Design review of a minibinder against a DUF4468 domain-containing protein

The target was a DUF4468 domain-containing protein from Barnesiella viscericola.

Target sequence: MKRLFFFFILLFPLLGFAKTTPEILSDKIDSDGFRIIDCSRITVGKWTDRISTSLSLSCIQVGDSATYYLTIKMVSASPLNIRQGSALVLRFGDNEVAQLSTGIEYSDNIGDYNAYAKVSYYTIYPSYQLSDYILEKITRFGIRKFRIETVLKNIDRELDNDKLKEVAIFLREEYRLIQNQIDNKANDIMEGF

Starting binder, 63 residues: MPSIFFPKSLRRAIAAYLDDRNKENLAKVIEVAEEYGALLFVFRFLRENPDLTSEEIERRASR

The predicted pose of the binder on its target:
Amino acid sequence: MKRLFFFFILLFPLLGFAKTTPEILSDKIDSDGFRIIDCSRITVGKWTDRISTSLSLSCIQVGDSATYYLTIKMVSASPLNIRQGSALVLRFGDNEVAQLSTGIEYSDNIGDYNAYAKVSYYTIYPSYQLSDYILEKITRFGIRKFRIETVLKNIDRELDNDKLKEVAIFLREEYRLIQNQIDNKANDIMEGF
Amino acid sequence: MPSIFFPKSLRRAIAAYLDDRNKENLAKVIEVAEEYGALLFVFRFLRENPDLTSEEIERRASR
Repeated sequence: MKRLFFFFILLFPLLGFAKTTPEILSDKIDSDGFRIIDCSRITVGKWTDRISTSLSLSCIQVGDSATYYLTIKMVSASPLNIRQGSALVLRFGDNEVAQLSTGIEYSDNIGDYNAYAKVSYYTIYPSYQLSDYILEKITRFGIRKFRIETVLKNIDRELDNDKLKEVAIFLREEYRLIQNQIDNKANDIMEGF
Repeated sequence: MPSIFFPKSLRRAIAAYLDDRNKENLAKVIEVAEEYGALLFVFRFLRENPDLTSEEIERRASR
């Protein structure tokens, strides 16, 4: 472990020193006319519980209606299961609390084998619909703490003041990027009039 | 491969849309998916599975 860890730590720190930048990763409109916009992720939490959690904004636009989601990429060395109706609890930077729930199940019981770690990793991407209120609270006050209800256990993440501000700024910028993308001001026929 | 389980009403709406991709069936999928807060998931799922049949959705979701 020490020798393998040393090699991968050296390689990963070089790549990991690149700061995560809020950006749109994909913006796709299919034959059904729906537009799905996915953004980059910011990792939050400790590896001591062997679960990685990363936050991003996603959006689906149907006609003039845009619906925003907090998408959480979860990676674990054990199977991941979130039942229909499971909670996401958010504490905002102003200490108010809100609860979201998923209307659907997210599960990975198959995983992908990682030869370097000699374990399988399980990955799910639960997405939690945001009301306008919650979206404003996240982008204005940030997330102090969140709890993801899963079948095996609750997964808690608490953000210190620096991380709270970083994540708030990150998600606020993603919201701004999505709004600009949807607004399409550059293609306004009145541009430069 | 991740398991996918839709609530019964959503599964039925998706299956009906897969059998006949018309505006009325699409509107029903939107309505039901919005009730579950699952609009993004449902339409991402449909994009990732363009050849999915109504029989397959019923089989996957029947567990």

All structures and all effects on binding described here were computed, and none was measured.

The first mutant combined L39S, F43L and R47V in the binder's third helix. L39 had rested against target I60, with a backbone hydrogen bond to Y69, and F43 had covered target F34 and I60. R47 had lain across target D30 and I36, forming a salt bridge to D30 and hydrogen bonds to the backbone of K28 and F34. The combination was predicted to be strongly deleterious. L43 still reached the same partners, but S39 only grazed its own, and V47 met just F34. Shortening the side chains at 39 and 47 probably cost both hydrophobic cover and polar anchoring. The starting design remained the incumbent, the best design so far.

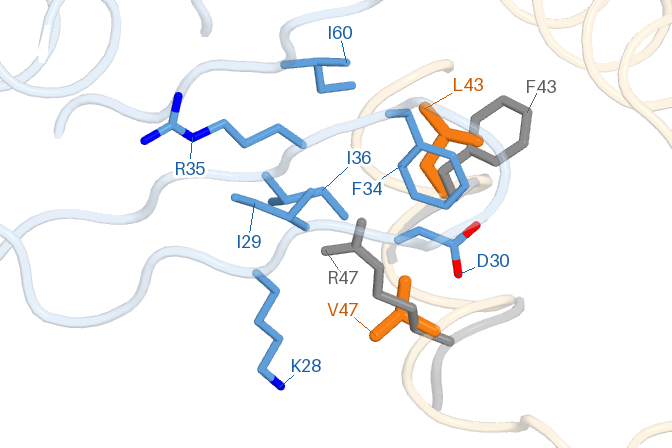
R47V and F43L near target K28, D30, F34, I36 and I60, with old side chains in gray, new ones in orange and target residues in blue. Dashes in these pictures mark polar contacts in a single prediction; a bond that most other predictions lack is treated as absent in the text.

L52I altered a binder loop residue that had made no lasting contact with the target. It was predicted to be neutral and was not kept. I52 also stayed clear of the target, so little was likely at stake in exchanging these isomers. A salt bridge appeared between binder R63 and target E105, with no evident benefit.

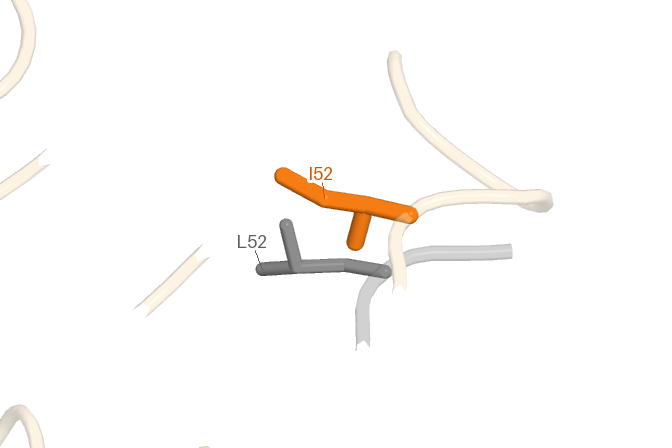
L52I, with no target residue near enough to be drawn.

Next came F5I and P7E. F5, in the binder's strand, had leaned on target E105, and P7, in the following loop, on target Q84. This pair was predicted to be damaging and was dropped. Both replacements made only glancing contact with those partners. Isoleucine lacks the broad face of a phenyl ring and glutamate lacks the rigidity of proline, so either could have loosened this edge of the interface.

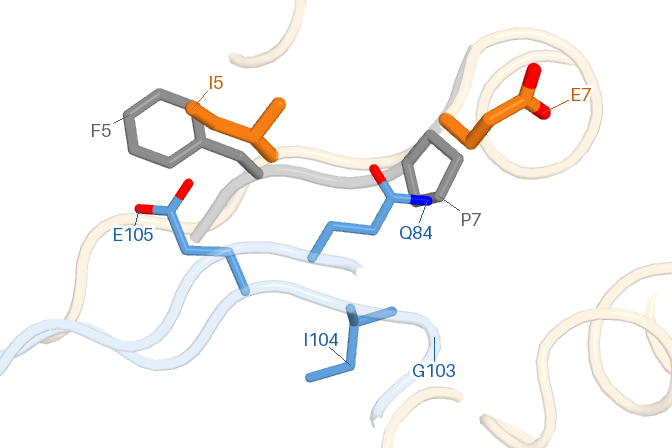
P7E and F5I beside target Q84, G103, I104 and E105.

I4V was then paired with F43L. The strand residue I4 had no stable partner on the target, while F43 sat on target F34 and I60. The mutant was predicted to be beneficial and became the incumbent. V4 remained out of steady contact, but L43 added target I36 to its partners. Binder R44 gained a hydrogen bond to target S58, and L39 reached target F34 while losing its bond to Y69. A flexible leucine may have settled more easily into this hydrophobic patch, though neither mutation was tested alone.

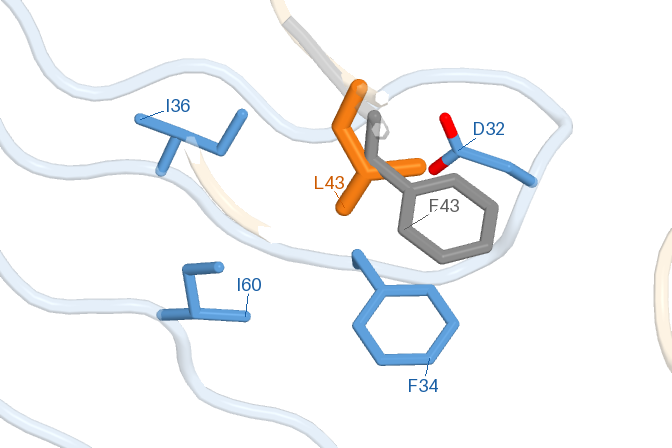
F43L among target D32, F34, I36 and I60.

The following mutant carried the reversion L43F along with F45L and L52I. L43 had touched target F34, I36 and I60, whereas F45 and L52 had no persistent target contacts. The prediction was deleterious, and the incumbent stood. F43 did not reach I36, and binder R47 lost a salt bridge it had acquired with target D32. New contacts from the binder's strand to target I104, E105 and Y106 evidently did not compensate. Since L52I had been neutral earlier, suspicion fell on the reversion or on an effect of F45L within the binder's own fold.

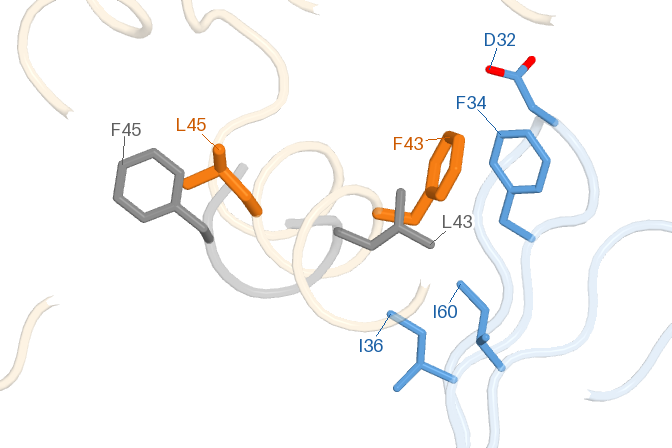
L43F and F45L, with target D32, F34, I36 and I60.

L39Y and L40Y put tyrosines at adjacent positions in the third helix. L39 had been in contact with target F34 and I60, and L40 with target I36, I60 and Y69. Together they were predicted to be severely damaging and were discarded. No reliable bound arrangement emerged, so the new contacts could not be read. The large, hydroxyl-bearing rings plausibly did not fit the space that the leucines had filled.

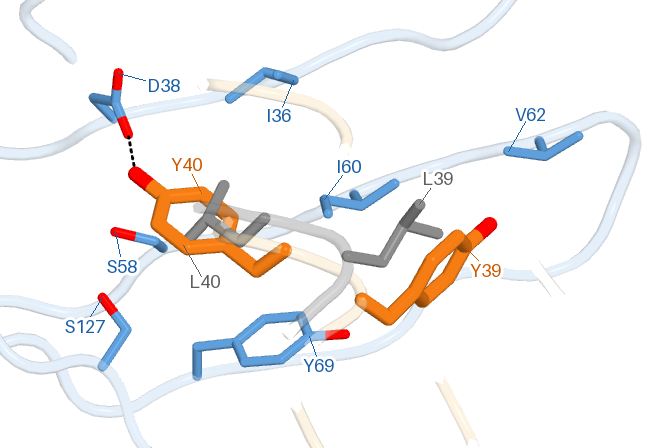
L40Y and L39Y, with target residues including I36, D38, S58, I60 and Y69.

L40A, on its own, trimmed the leucine that lay against target I36, I60 and Y69. This single mutation was predicted to be strongly deleterious and was not carried forward. The binder could no longer be placed on the target with confidence. A methyl group presumably left too much of that nonpolar surface unfilled, pointing to L40 as a central anchor.

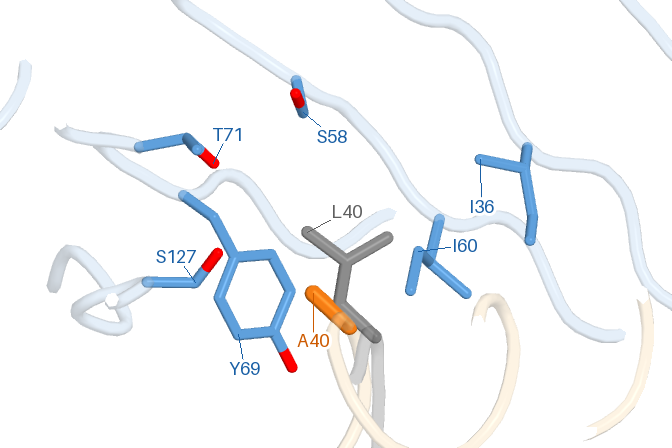
L40A facing target I36, S58, I60, Y69, T71 and S127.

Another mutant joined L40V to R47Y. In the incumbent, L40 met target I36, I60 and Y69, and R47 lay over target D30 and I36, with salt bridges to D30 and D32 and a hydrogen bond to the F34 backbone. The result was predicted to be highly damaging, leaving the incumbent in place. V40 held I60 and Y69 but fell short of I36. Y47 spread over target K28, D30, F34 and I36 without any of the arginine's polar bonds. Either the shortened anchor or the lost bonds could have been responsible.

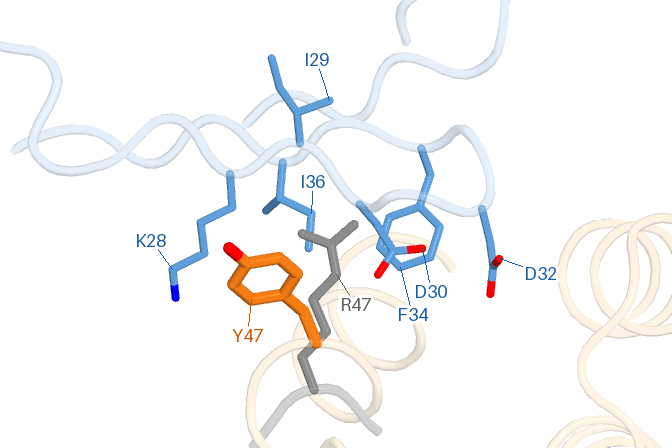
R47Y against target K28, I29, D30, D32, F34 and I36.

Y36N and G37Q changed the end of the binder's second helix and the adjoining loop. Y36 had rested on target G103, the two backbones joined by a hydrogen bond, and G37 had brushed target Y69 and Q129. The pair was predicted to be strongly deleterious and was set aside. N36 lost the bond and only skimmed target Q84 and G103, Q37 made no firm contact, and binder P7 and A38 left target I104. The ring may have been needed to lie against the exposed backbone at G103, or the glycine to permit the turn into the third helix.

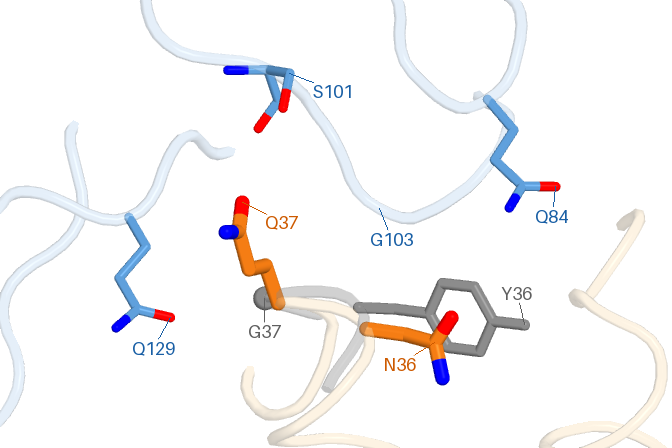
Y36N and G37Q near target Q84, S101, G103 and Q129.

F6M was tested with L39F. Binder F6 had been marginally in touch with target I104, and L39 had sat against target F34 and I60. Their replacement was predicted to be severely damaging, and the incumbent was unchanged. The modelled complex was too uncertain to assign contacts. As with the earlier tyrosine, a ring at 39 may have been a poor fit, although F6M could also have disturbed the binder.

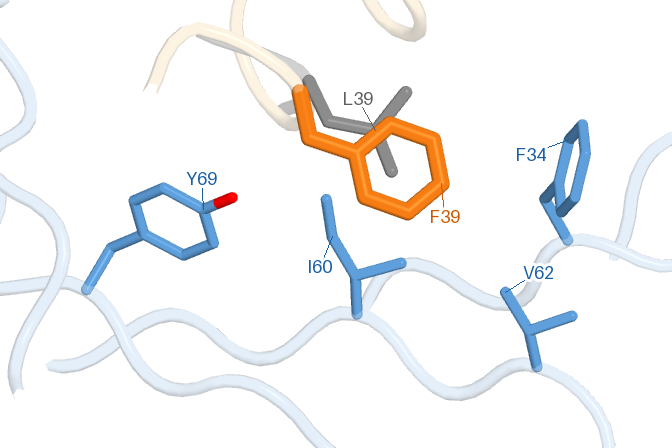
L39F beside target F34, I60, V62 and Y69.

L40A returned in the company of F41R and R47V. L40 had covered target I36, I60 and Y69, F41 had contacted target I104 and Y106, and R47 had bridged to target D30 and D32. This mutant was predicted to be strongly deleterious and was rejected. It yielded no trustworthy binding geometry. Because L40A alone had done the same, the result said little about the other mutations.

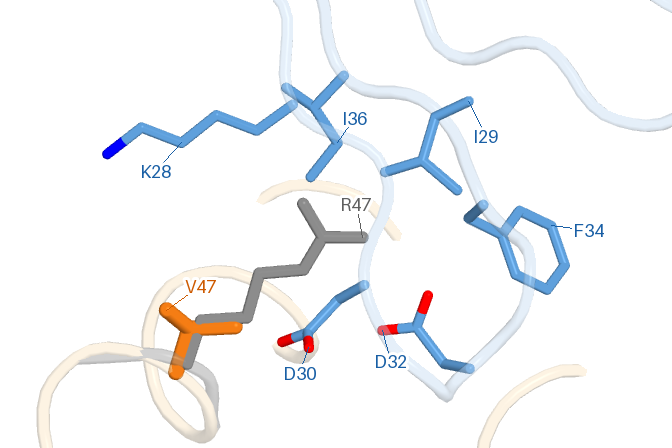
R47V with target K28, I29, D30, D32, F34 and I36, the mutant laid onto the earlier design's pose.

The same positions were next changed to aliphatic residues with L40I, F41L and R47L, replacing the leucine on target I36, I60 and Y69, the ring on I104 and Y106, and the arginine paired with D30 and D32. The set was predicted to be highly damaging and was not retained. L41 kept both partners, but I40, like valine before it, missed I36. L47 touched target D30, F34 and I36 without polar bonds, and binder F5 and P7 lost their contacts. Branching close to the backbone may suit position 40 poorly, and leucine at 47 had nothing to offer the aspartates.

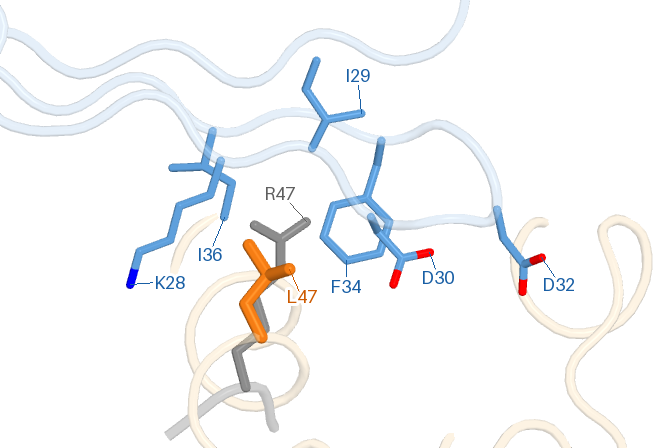
R47L over target K28, I29, D30, D32, F34 and I36.

F41L and R47N were then made with L40 intact, again replacing the ring on target I104 and Y106 and the arginine on target D30, D32, F34 and I36. The outcome was predicted to be strongly deleterious, so the incumbent stayed. No dependable model of the complex resulted. Asparagine is polar but short and uncharged, and probably could not span the surface that arginine had, though a contribution from F41L could not be excluded.

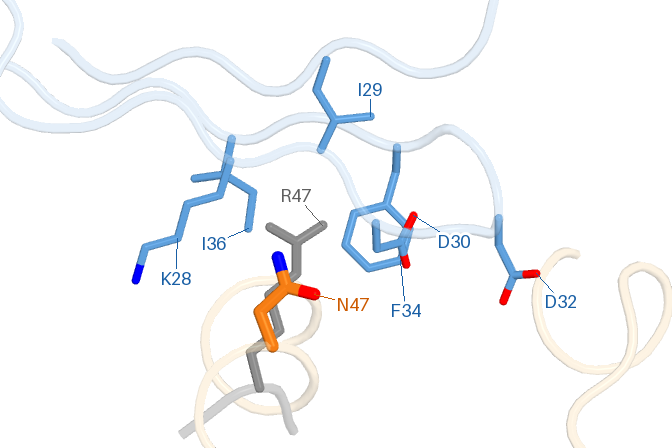
R47N near target K28, I29, D30, D32, F34 and I36.

F41A, made alone, removed the ring that had contacted target I104 and Y106. It was predicted to be advantageous, and this mutant became the incumbent. A41 still touched Y106, while binder V4 now lay against I104 and Y106 and binder F5 formed a backbone-to-backbone hydrogen bond with target E105. Some contacts along the third helix were lost, including that of L40 with target I36. The small side chain may have made room for the binder's strand to pair with the target's. The earlier losses with leucine and arginine at 41 were compatible with this, as both are bulky and came with other mutations.

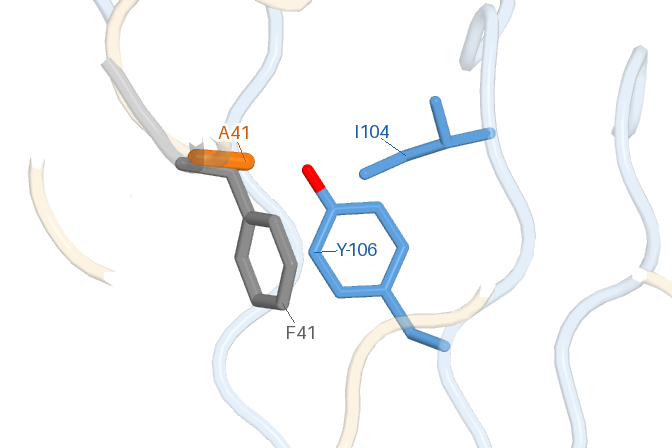
F41A next to target I104 and Y106.

I30V, L43F and R47W followed. Binder I30 had touched target F34, and L43 had met target F34, I36 and I60. R47 now lay along target K28 and I36, bonded to the K28 backbone and salt-bridged to D30. The combination was predicted to be beneficial and took over as the incumbent. V30 kept F34, and F43 kept F34 and I60. W47 stretched across target K28, I29, D30, F34, R35 and I36 and hydrogen-bonded to D30. Binder Y17 also bonded to target D32, L39 regained its bond to Y69, and L40 regained I36. Tryptophan offers a wide surface together with a hydrogen-bond donor, which may explain why it could replace arginine here, but its effect was never isolated.

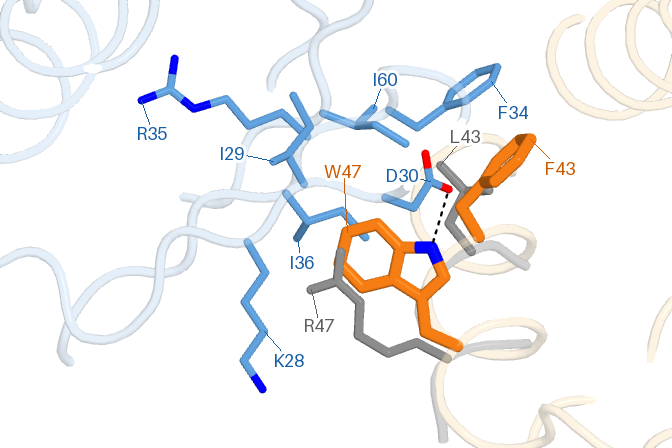
R47W and L43F with target K28, I29, D30, F34, R35, I36 and I60.

F5Y, F6L and L39V were made together. F5 had lain against target E105 and S107, its backbone bonded to E105, and F6 had touched target I104. L39 had rested on target I60 with a backbone bond to Y69. These conservative mutations were predicted to be severely damaging and were not adopted. Each new residue preserved its predecessor's contacts, although W47 lost target R35 and binder S62 lost a hydrogen bond to target E105. The contacts did not explain so large a drop.

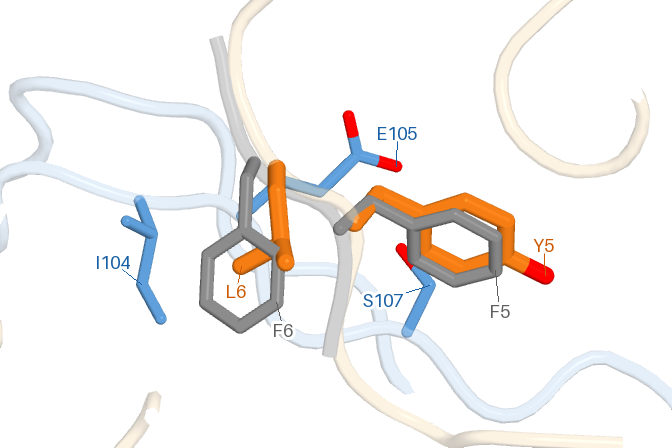
F5Y and F6L alongside target I104, E105 and S107.

S62L and R63E changed the binder's C-terminus, where S62 had hydrogen-bonded to target E105 and R63 had lightly touched target E105 and N109. The pair was predicted to be deleterious, and the incumbent was retained. Neither new residue held a contact, and W47 lost its bond to target D30 and its contacts with F34 and R35. Leucine cannot replace the serine's hydroxyl, and glutamate may have been repelled by E105, but the distant changes at W47 had no obvious cause.

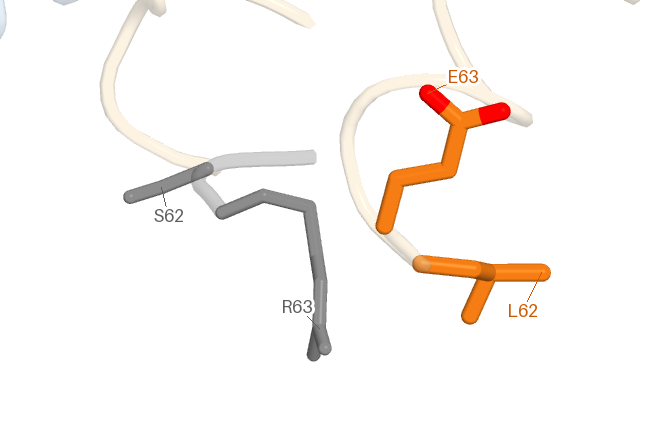
S62L and R63E, with the old binder laid onto the new pose and no target residue near enough to be drawn.

The best design overall carried I4V, I30V, F41A and R47W, with position 43 back at its original phenylalanine. Its interface was modelled with confidence, and it was predicted to bind far better than the starting design.

Final binder: MPSVFFPKSLRRAIAAYLDDRNKENLAKVVEVAEEYGALLAVFRFLWENPDLTSEEIERRASR

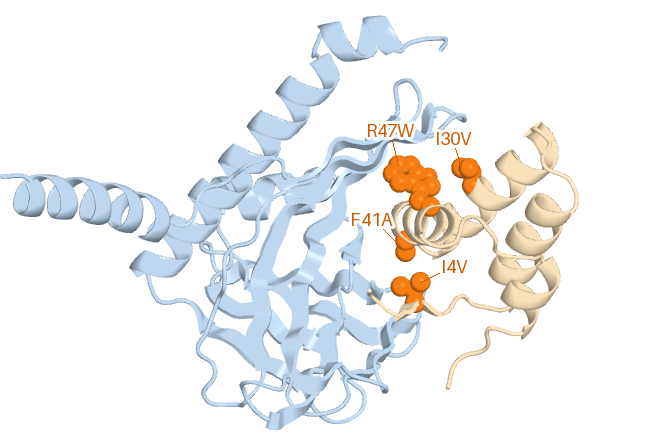
The whole final complex, with the target in pale blue, the binder in pale orange and side chains that differ from the start as orange spheres.

For this target, the predictions favored hydrophobic cover of F34, I36, I60 and Y69 by the binder's third helix. Leucine at binder position 40 had the clearest support, and every mutant that replaced either L39 or L40, with something smaller, larger or differently branched, fared far worse. Position 43 accepted leucine or phenylalanine, depending on context. At 47, the better designs had a large side chain able both to lie across the target's surface and to bond to D30, either arginine or, in the best, tryptophan. Valine, leucine, asparagine and tyrosine appeared there only in poor mutants, always alongside other mutations. Binder R44 supplied a salt bridge to target D38 but was never varied.

Along target G103 to S107, the predictions favored backbone pairing through binder S3, F5 and Y36, with V4 against I104 and Y106 and a small residue at 41 to leave room. On the evidence of combined mutations, they also favored keeping binder F5, F6, P7, Y36 and G37, and a C-terminus able to donate a hydrogen bond to target E105. The changes to avoid were reshaping L39 or L40, putting a short side chain at 47, restoring bulk at 41 and, more tentatively, placing an acidic residue near E105.